# Side chains at the interface of a minibinder and a DUF2914 protein

The starting design is an 87-residue minibinder with three helices and two strands. Its target is a DUF2914 domain-containing protein from Campylobacterales, possibly just one domain of it.

Target sequence: MKKILLFMLLLSLSLFAQENKPEVDCLILEDENSIICKYILSRETTDKNITFEWIDPEGNVSRTKDVVVLSNHGSAYDFRYINGRQKGIWTFRVIDNNQIYKTEFEIK

Starting binder: LIRLFRRLVREALEENGLNPADVVYDLEGIEGGDPLDVTFYISDEQIMLLRAHLERLIASGELDASRPEIRLITRMVEFMAQAPARQ

Structure prediction before any mutation:
């Protein structure tokens, strides 16, 4: 009785300690006036629908892209040329079910 | 840059007996013949084949690693090849 309860408690602690957050990151490729952004997530056995949003320095959504992350894939990518785009702080945002992940980058 | 990236992907897949069409590009906002936005659907395995292909071409001298376009492709591929959820 007590050993089963202790075992279940230990399993619960392990689940909390292994929780990983998805990552969002962007790389500016200055020589090509372009930006590549990625979303890193835990691989799943089924396809997953997510949304990418690029938010300009004024807070307007500049681009929305619905993306399917295929089963067993750990990442998805969106690429934009920055020619003629507003200078300032941009946000790349990923909507994954009820979760929102984001990062900022600057077009100078 | 995207043209070179797509060529390298095609070559990497073909040399491994795979279909280049398995990597899908969604091109939007074409202006003056150049796309403004590109979404690409590529697997971790295909990225690793691409990385290996690029490394071979640089080591053989077929691509000059000091050229700006090759440096940018190398940065892009390394960015894509990073393992998920790592410290």
């Amino acid at each position: 009785m007590k050993k089963i309860l202790l075992f279940m408690l230990l399993l619960s602690l392990s689940l909390f300690a292994q929780e990983n957050k998805p990552e969002v990151d962007c790389l500016i490729l200055e020589d090509e006036n372009s930006i590549i952004c990625k979303y890193i997530l835990s691989r799943e056995t089924t396809d997953k629908n997510i949304t990418f949003e690029w938010i300009d320095p004024e807070g307007n959504v500049s681009r929305t892209k619905d993306v399917v992350v295929l089963s067993n894939h750990g990442s998805a990518y969106d690429f934009r040329y920055i020619n003629g785009r507003q200078k300032g702080i941009w946000t790349f945002r990923v909507i994954d079910n009820n979760q929102i992940y984001k990062t900022e980058f600057e077009i100078k | 840059l995207i043209r070179l990236f797509r060529r390298l992907v095609r070559e990497a897949l073909e040399e491994n007996g795979l279909n280049p069409a398995d990597v899908v590009y969604d091109l939007e906002g074409i202006e003056g013949g150049d796309p403004l936005d590109v979404t690409f659907y590529i697997s971790d395995e295909q990225i690793m084949l691409l990385r290996a292909h690029l490394e071979r071409l640089i080591a053989s001298g077929e691509l000059d690693a000091s050229r700006p376009e090759i440096r940018l492709i190398t940065r892009m591929v390394e960015f894509m090849a990073q393992a998920p959820a790592r410290q």

The binder's second strand runs alongside a target strand, with backbone hydrogen bonds from binder L36 and V38 to target Y81 and F79. Nearby, the binder's acidic D26, E28 and D37 face a basic patch made of target R63, K65, R80 and R85. Its third helix covers target L27, L29 and I36 and reaches the acidic target loop from E30 to E32. Each chain has its own F79.

All structures and effects described here are predictions from a model, and none has been checked in the lab. Each variant is built on and compared with the parent sequence, meaning the best design so far. Replacements are always in the binder.

1. E28T with P84D is computed to be neutral, so the parent sequence stays. On the first strand, threonine gives up the glutamate's salt bridges to target R63 and K65 and only grazes R63. In the binder's tail, aspartate loses the proline's contact with target I40. These interactions appear dispensable, perhaps because other binder acids still face the basic patch.

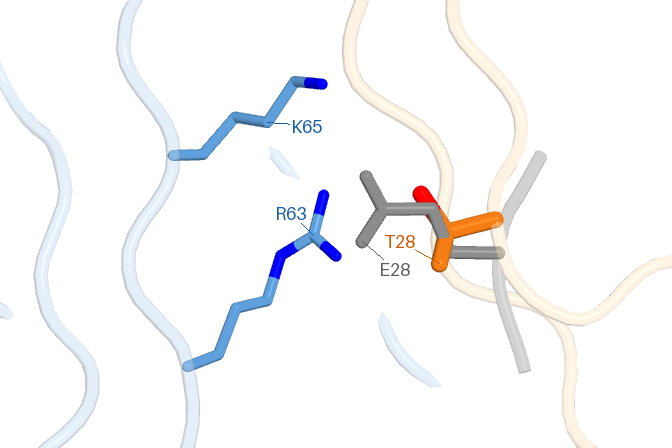
E28T beside target R63 and K65, with the old side chain in gray, the new one in orange and target residues in blue. Only one of the repeated predictions is pictured each time, with dashes for its possible hydrogen bonds; the description keeps to bonds found in a majority of the models.

2. Pairing L1K with V38G makes no appreciable computed difference, and neither is kept. The N-terminal leucine rests against target E32 and F79, whereas lysine hydrogen-bonds to target S34. On the second strand, glycine loses the valine's packing against target F79 but retains the backbone hydrogen bond. Strand pairing uses main-chain atoms, which may explain the tolerance.

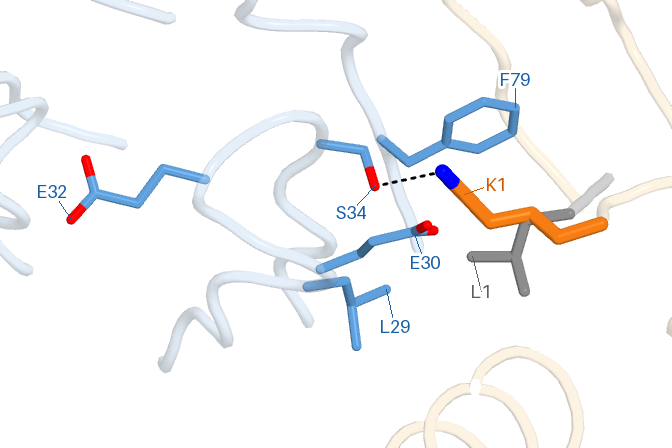
L1K with target L29, E30, E32, S34 and F79.

3. D37W together with T39K is computed to be strongly unfavorable and is dropped. Tryptophan lies against target R63, F79 and R80, without the aspartate's salt bridges to R63, R80 and R85. Lysine trades the threonine's hydrogen bonds to target R63 and D78 for contact with K65 and a bond to the D66 backbone, and the whole binder shifts. Adding positive charge and bulk to the strand beside a basic patch is a plausible cause, though the two replacements cannot be judged separately.

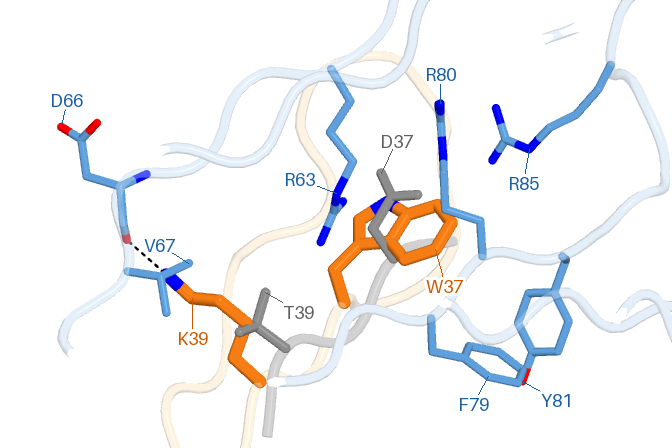
D37W and T39K among target residues including R63, D66, F79, R80 and R85.

4. The variant carrying D26Y and D37Y is computed to be level with the parent sequence, which stands. Binder Y26 still touches target K65, while binder Y37 lies against target R63 and R80 and hydrogen-bonds to R85. The salt bridges of the original aspartates are gone. Tyrosine can lay its ring along a basic side chain and offer a hydroxyl, which may make up for the missing charge.

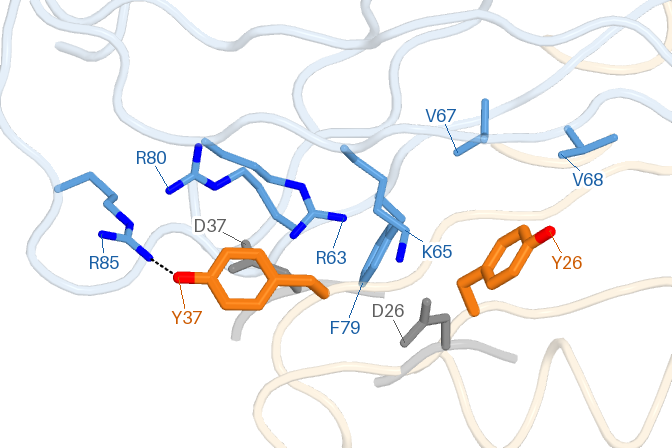
D26Y and D37Y near target R63, K65, R80 and R85.

5. Q82H has essentially no computed effect and is not carried forward. The glutamine, late in the third helix, hydrogen-bonds to target K38, while histidine only brushes that residue. The bond seems to contribute little, as is common where water can take a polar partner's place.

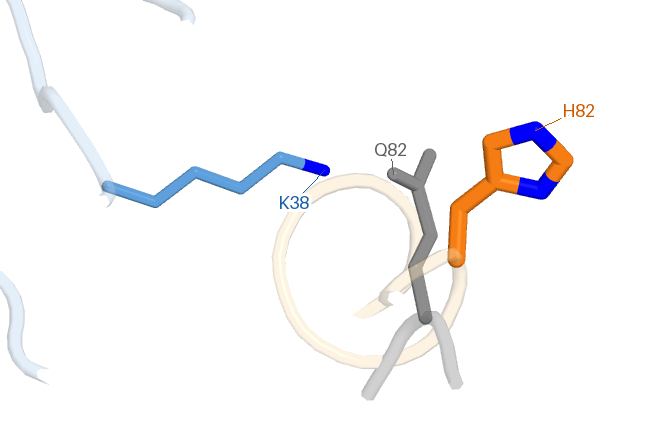
Q82H next to target K38.

6. Combining I2M and Y41Q is computed to be strongly favorable, and both enter the parent sequence. Methionine in the first helix touches target F79, as isoleucine does. In the loop after the second strand, tyrosine only skims target K65 through V68, whereas glutamine hydrogen-bonds to the backbone of target V68 and L70 and nestles against V69 and A76. An amide is well suited to satisfying exposed backbone groups, so the contacts point toward Y41Q, but a contribution from I2M cannot be excluded.

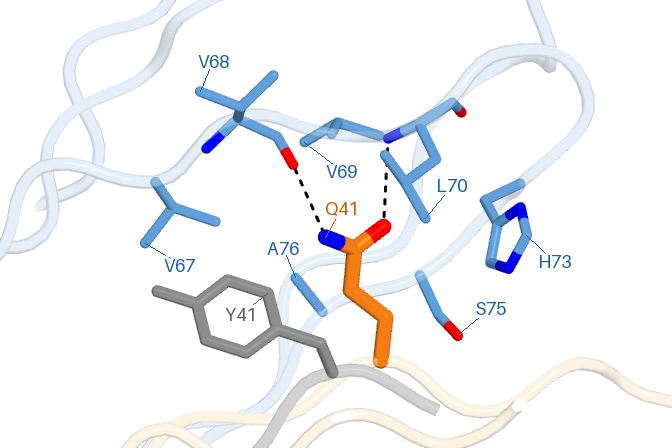
Y41Q with target residues including V68, V69, L70 and A76.

7. On its own, L72S is computed to be favorable and is adopted. This third-helix leucine contacts target L29, D31 and E32, and serine keeps only E32 in this variant. Meanwhile binder P68 meets target D31, and binder E69 gains packing and a backbone hydrogen bond with target E32. A small polar side chain probably lets this end of the helix settle closer to the acidic loop.

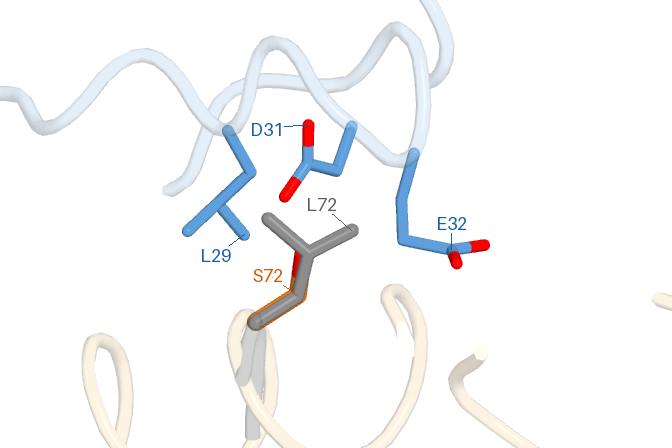
L72S facing target L29, D31 and E32.

8. For R71D with F79N, both in the third helix, the computed result is neutral and the parent sequence is retained. Aspartate turns a salt bridge with target D31 into a close approach of like charges. Binder F79 spreads across target D25, C26, L27, I36 and K38, while asparagine keeps just the L27 contact and a backbone hydrogen bond to K38. The contacts do not explain why these losses cost so little.

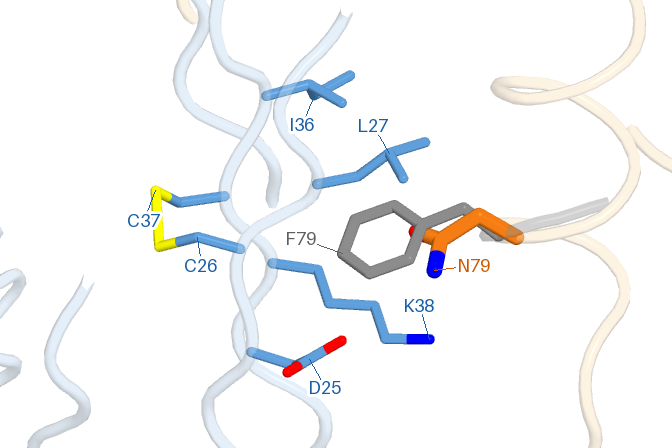
Binder F79N with target D25, C26, L27, I36, C37 and K38.

9. E28D leaves the prediction about where it is and is not kept. Aspartate is one methylene shorter than glutamate but forms the same salt bridges to target R63 and K65. Those long, flexible partners can presumably absorb the difference in reach.

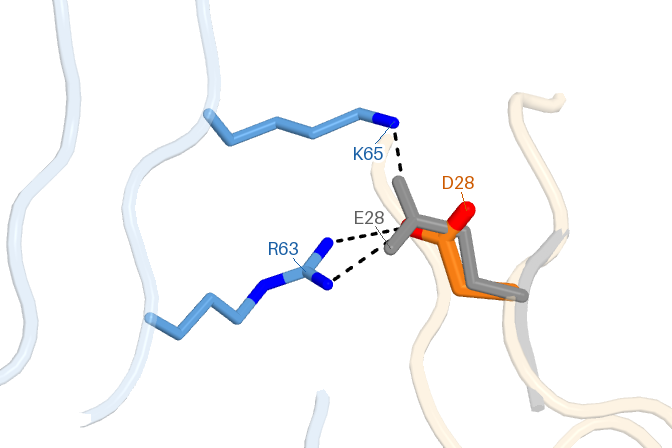
E28D opposite target R63 and K65.

10. D34I plus V38E is computed to be neither favorable nor unfavorable, so the parent sequence holds. Either residue at binder loop position 34 makes only glancing contact with target Y81. Glutamate at 38 preserves the valine's backbone hydrogen bond and packing with target F79. Together with the earlier glycine, this suggests that position 38 asks little of its side chain.

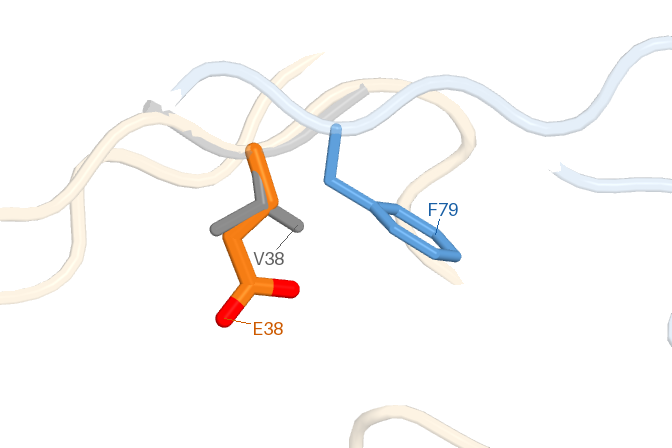
V38E alongside target F79.

11. With D34N and R71S, the computed outcome is about the same, and both are set aside. Asparagine loses the aspartate's faint touch on target Y81, and serine loses the arginine's salt bridge to target D31. Neither finds a lasting partner. As with R71D, the design seems able to do without that charge pair.

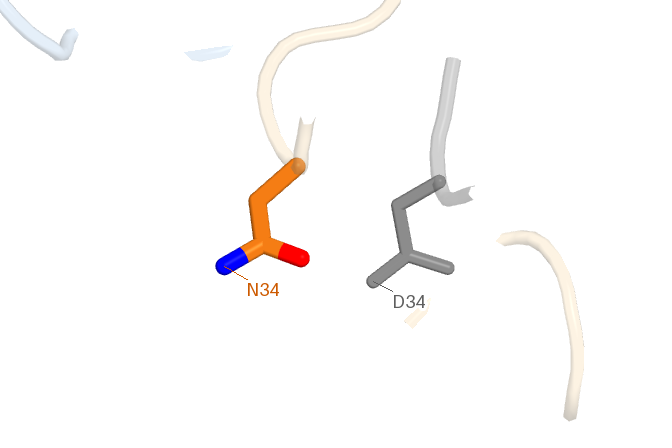
D34N, with the old binder laid onto the new pose and no target residue near enough to draw.

12. R86L is computed to be neutral and is left out. Neither arginine nor leucine makes a persistent target contact from this spot in the binder's tail, which probably explains why exchanging a charge for a hydrophobic group matters so little.

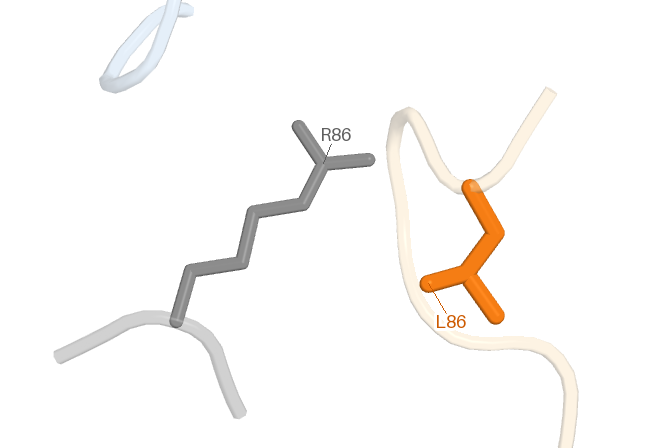
R86L, with the old binder overlaid on the new pose and no target residue within drawing range.

13. The replacements L36Y and D37E are computed to be favorable, and both join the parent sequence. Tyrosine keeps the second strand's backbone hydrogen bond to target Y81 and adds packing against that residue. Glutamate preserves the salt bridges to target R63, R80 and R85 and also lies against R80, which the parent's aspartate does not. Extra contact on top of intact polar interactions is a reasonable explanation, although either replacement could account for the gain.

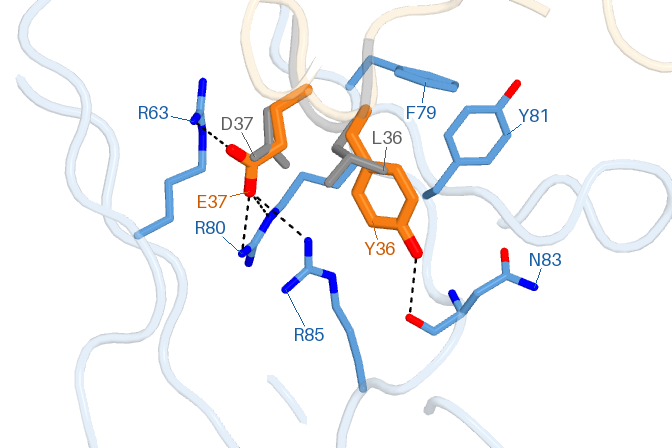
L36Y and D37E with target R63, F79, R80, Y81, N83 and R85.

14. Binder F79L produces no clear computed change, so phenylalanine stays. Leucine retains contact with target L27 and K38 and the backbone hydrogen bond to K38, but no longer reaches D25, C26 or I36. Binder M80 and Q82 gain backbone hydrogen bonds to target K38. Like the asparagine variant, this suggests that the ring's broad footprint is not essential.

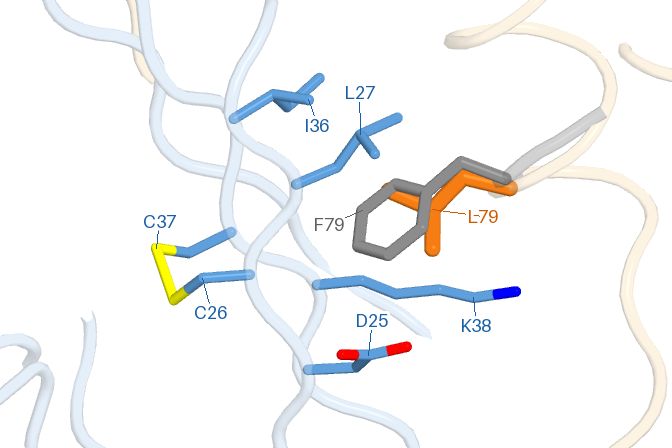
Binder F79L against target D25, C26, L27, I36, C37 and K38.

15. Together, F40I and I42T are computed to be unfavorable and are discarded. At the end of the second strand, isoleucine keeps the phenylalanine's backbone pairing and contact with target Y77 but loses target I36. In the following loop, threonine still hydrogen-bonds with target S75 but gives up the packing of binder I42 against Y77. Thinner hydrophobic cover from these positions is a likely cause, with each replacement's share unknown.

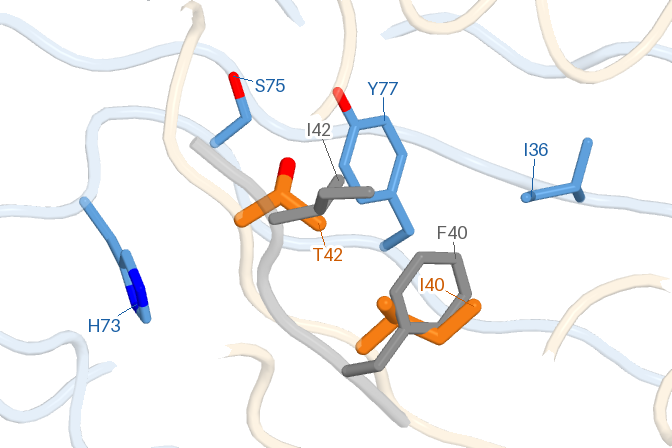
F40I and I42T near target I36, H73, S75 and Y77.

16. E37D combined with S72R is computed to be unfavorable, leaving the parent sequence in place. Aspartate has the same target partners as glutamate. In the parent sequence, binder S72 now touches target L29 and E32, whereas arginine touches L29 and N33. Binder P68 also loses target D31, and binder E69 loses its backbone hydrogen bond to target E32. Those contacts arrived with L72S, so bulk at 72 may hold the helix off the loop, although the shorter acid at 37 could contribute too.

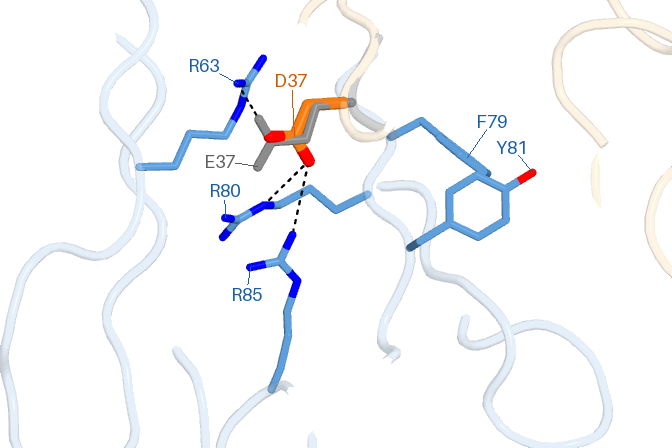
E37D among target R63, F79, R80, Y81 and R85.

17. A variant with I47W and R75I is computed to be on a par with the parent sequence and is not adopted. In the second helix, binder I47 scarcely reaches target Y77, and tryptophan has no stable contact. In the third, isoleucine keeps target L29 but loses the arginine's contact with L27, its hydrogen bond to the I28 backbone and its salt bridge to E30. The contacts offer no clear reason for this tolerance.

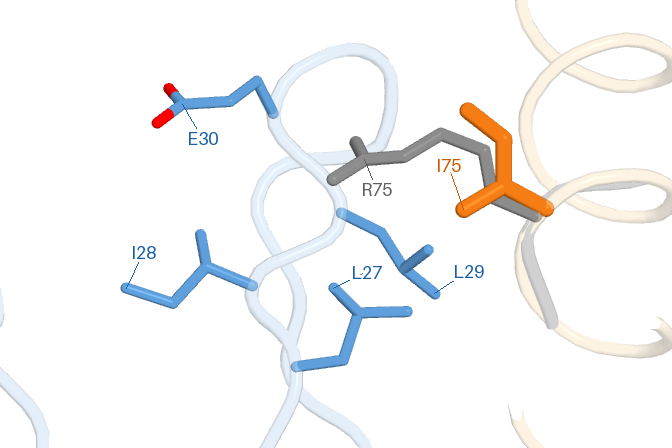
R75I beside target L27, I28, L29 and E30.

The best design of the series carries I2M, L36Y, D37E, Y41Q and L72S. It is computed to be much more favorable than the starting design, and its interface is predicted with confidence.

Final binder: LMRLFRRLVREALEENGLNPADVVYDLEGIEGGDPYEVTFQISDEQIMLLRAHLERLIASGELDASRPEIRSITRMVEFMAQAPARQ

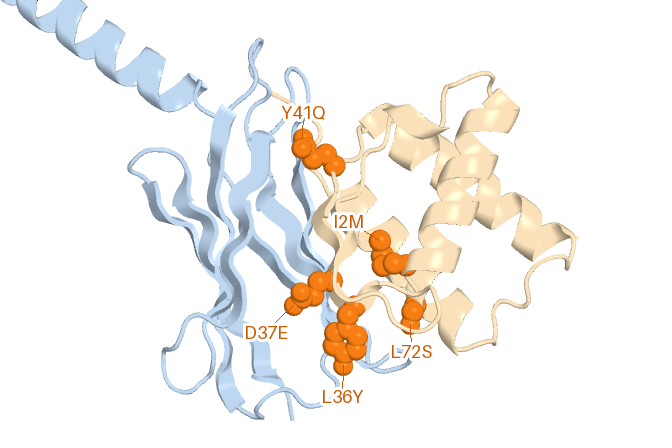
The whole final complex, with the target in pale blue, the binder in pale orange and side chains that differ from the start as orange spheres.

Against this target, the predictions favor a binder strand whose positions 36, 38 and 40 pair with the backbone of target Y81, F79 and Y77. The preferred side chains are tyrosine at 36 against target Y81, phenylalanine at 40 over target I36 and Y77, and isoleucine at 42, also on Y77. Between them, glutamate at 37 meets the target's arginines, threonine at 39 bonds to target R63 and D78, and glutamine at 41 reaches the backbone of target V68 and L70. These preferences come from paired replacements, including glutamine's arrival with methionine at 2, so they are best read as combinations.

The clearest single-position preference is for a small polar residue, serine, at binder 72 beside the target's acidic loop. Binder positions 26, 28, 38, 71, 75, 79 and 82 tolerate the replacements tried, even where the original contacts look extensive. The predictions argue against a bulky aromatic at 37 combined with a positive charge at 39, against trimming the hydrophobic side chains at 40 and 42 together, and against a large residue at 72.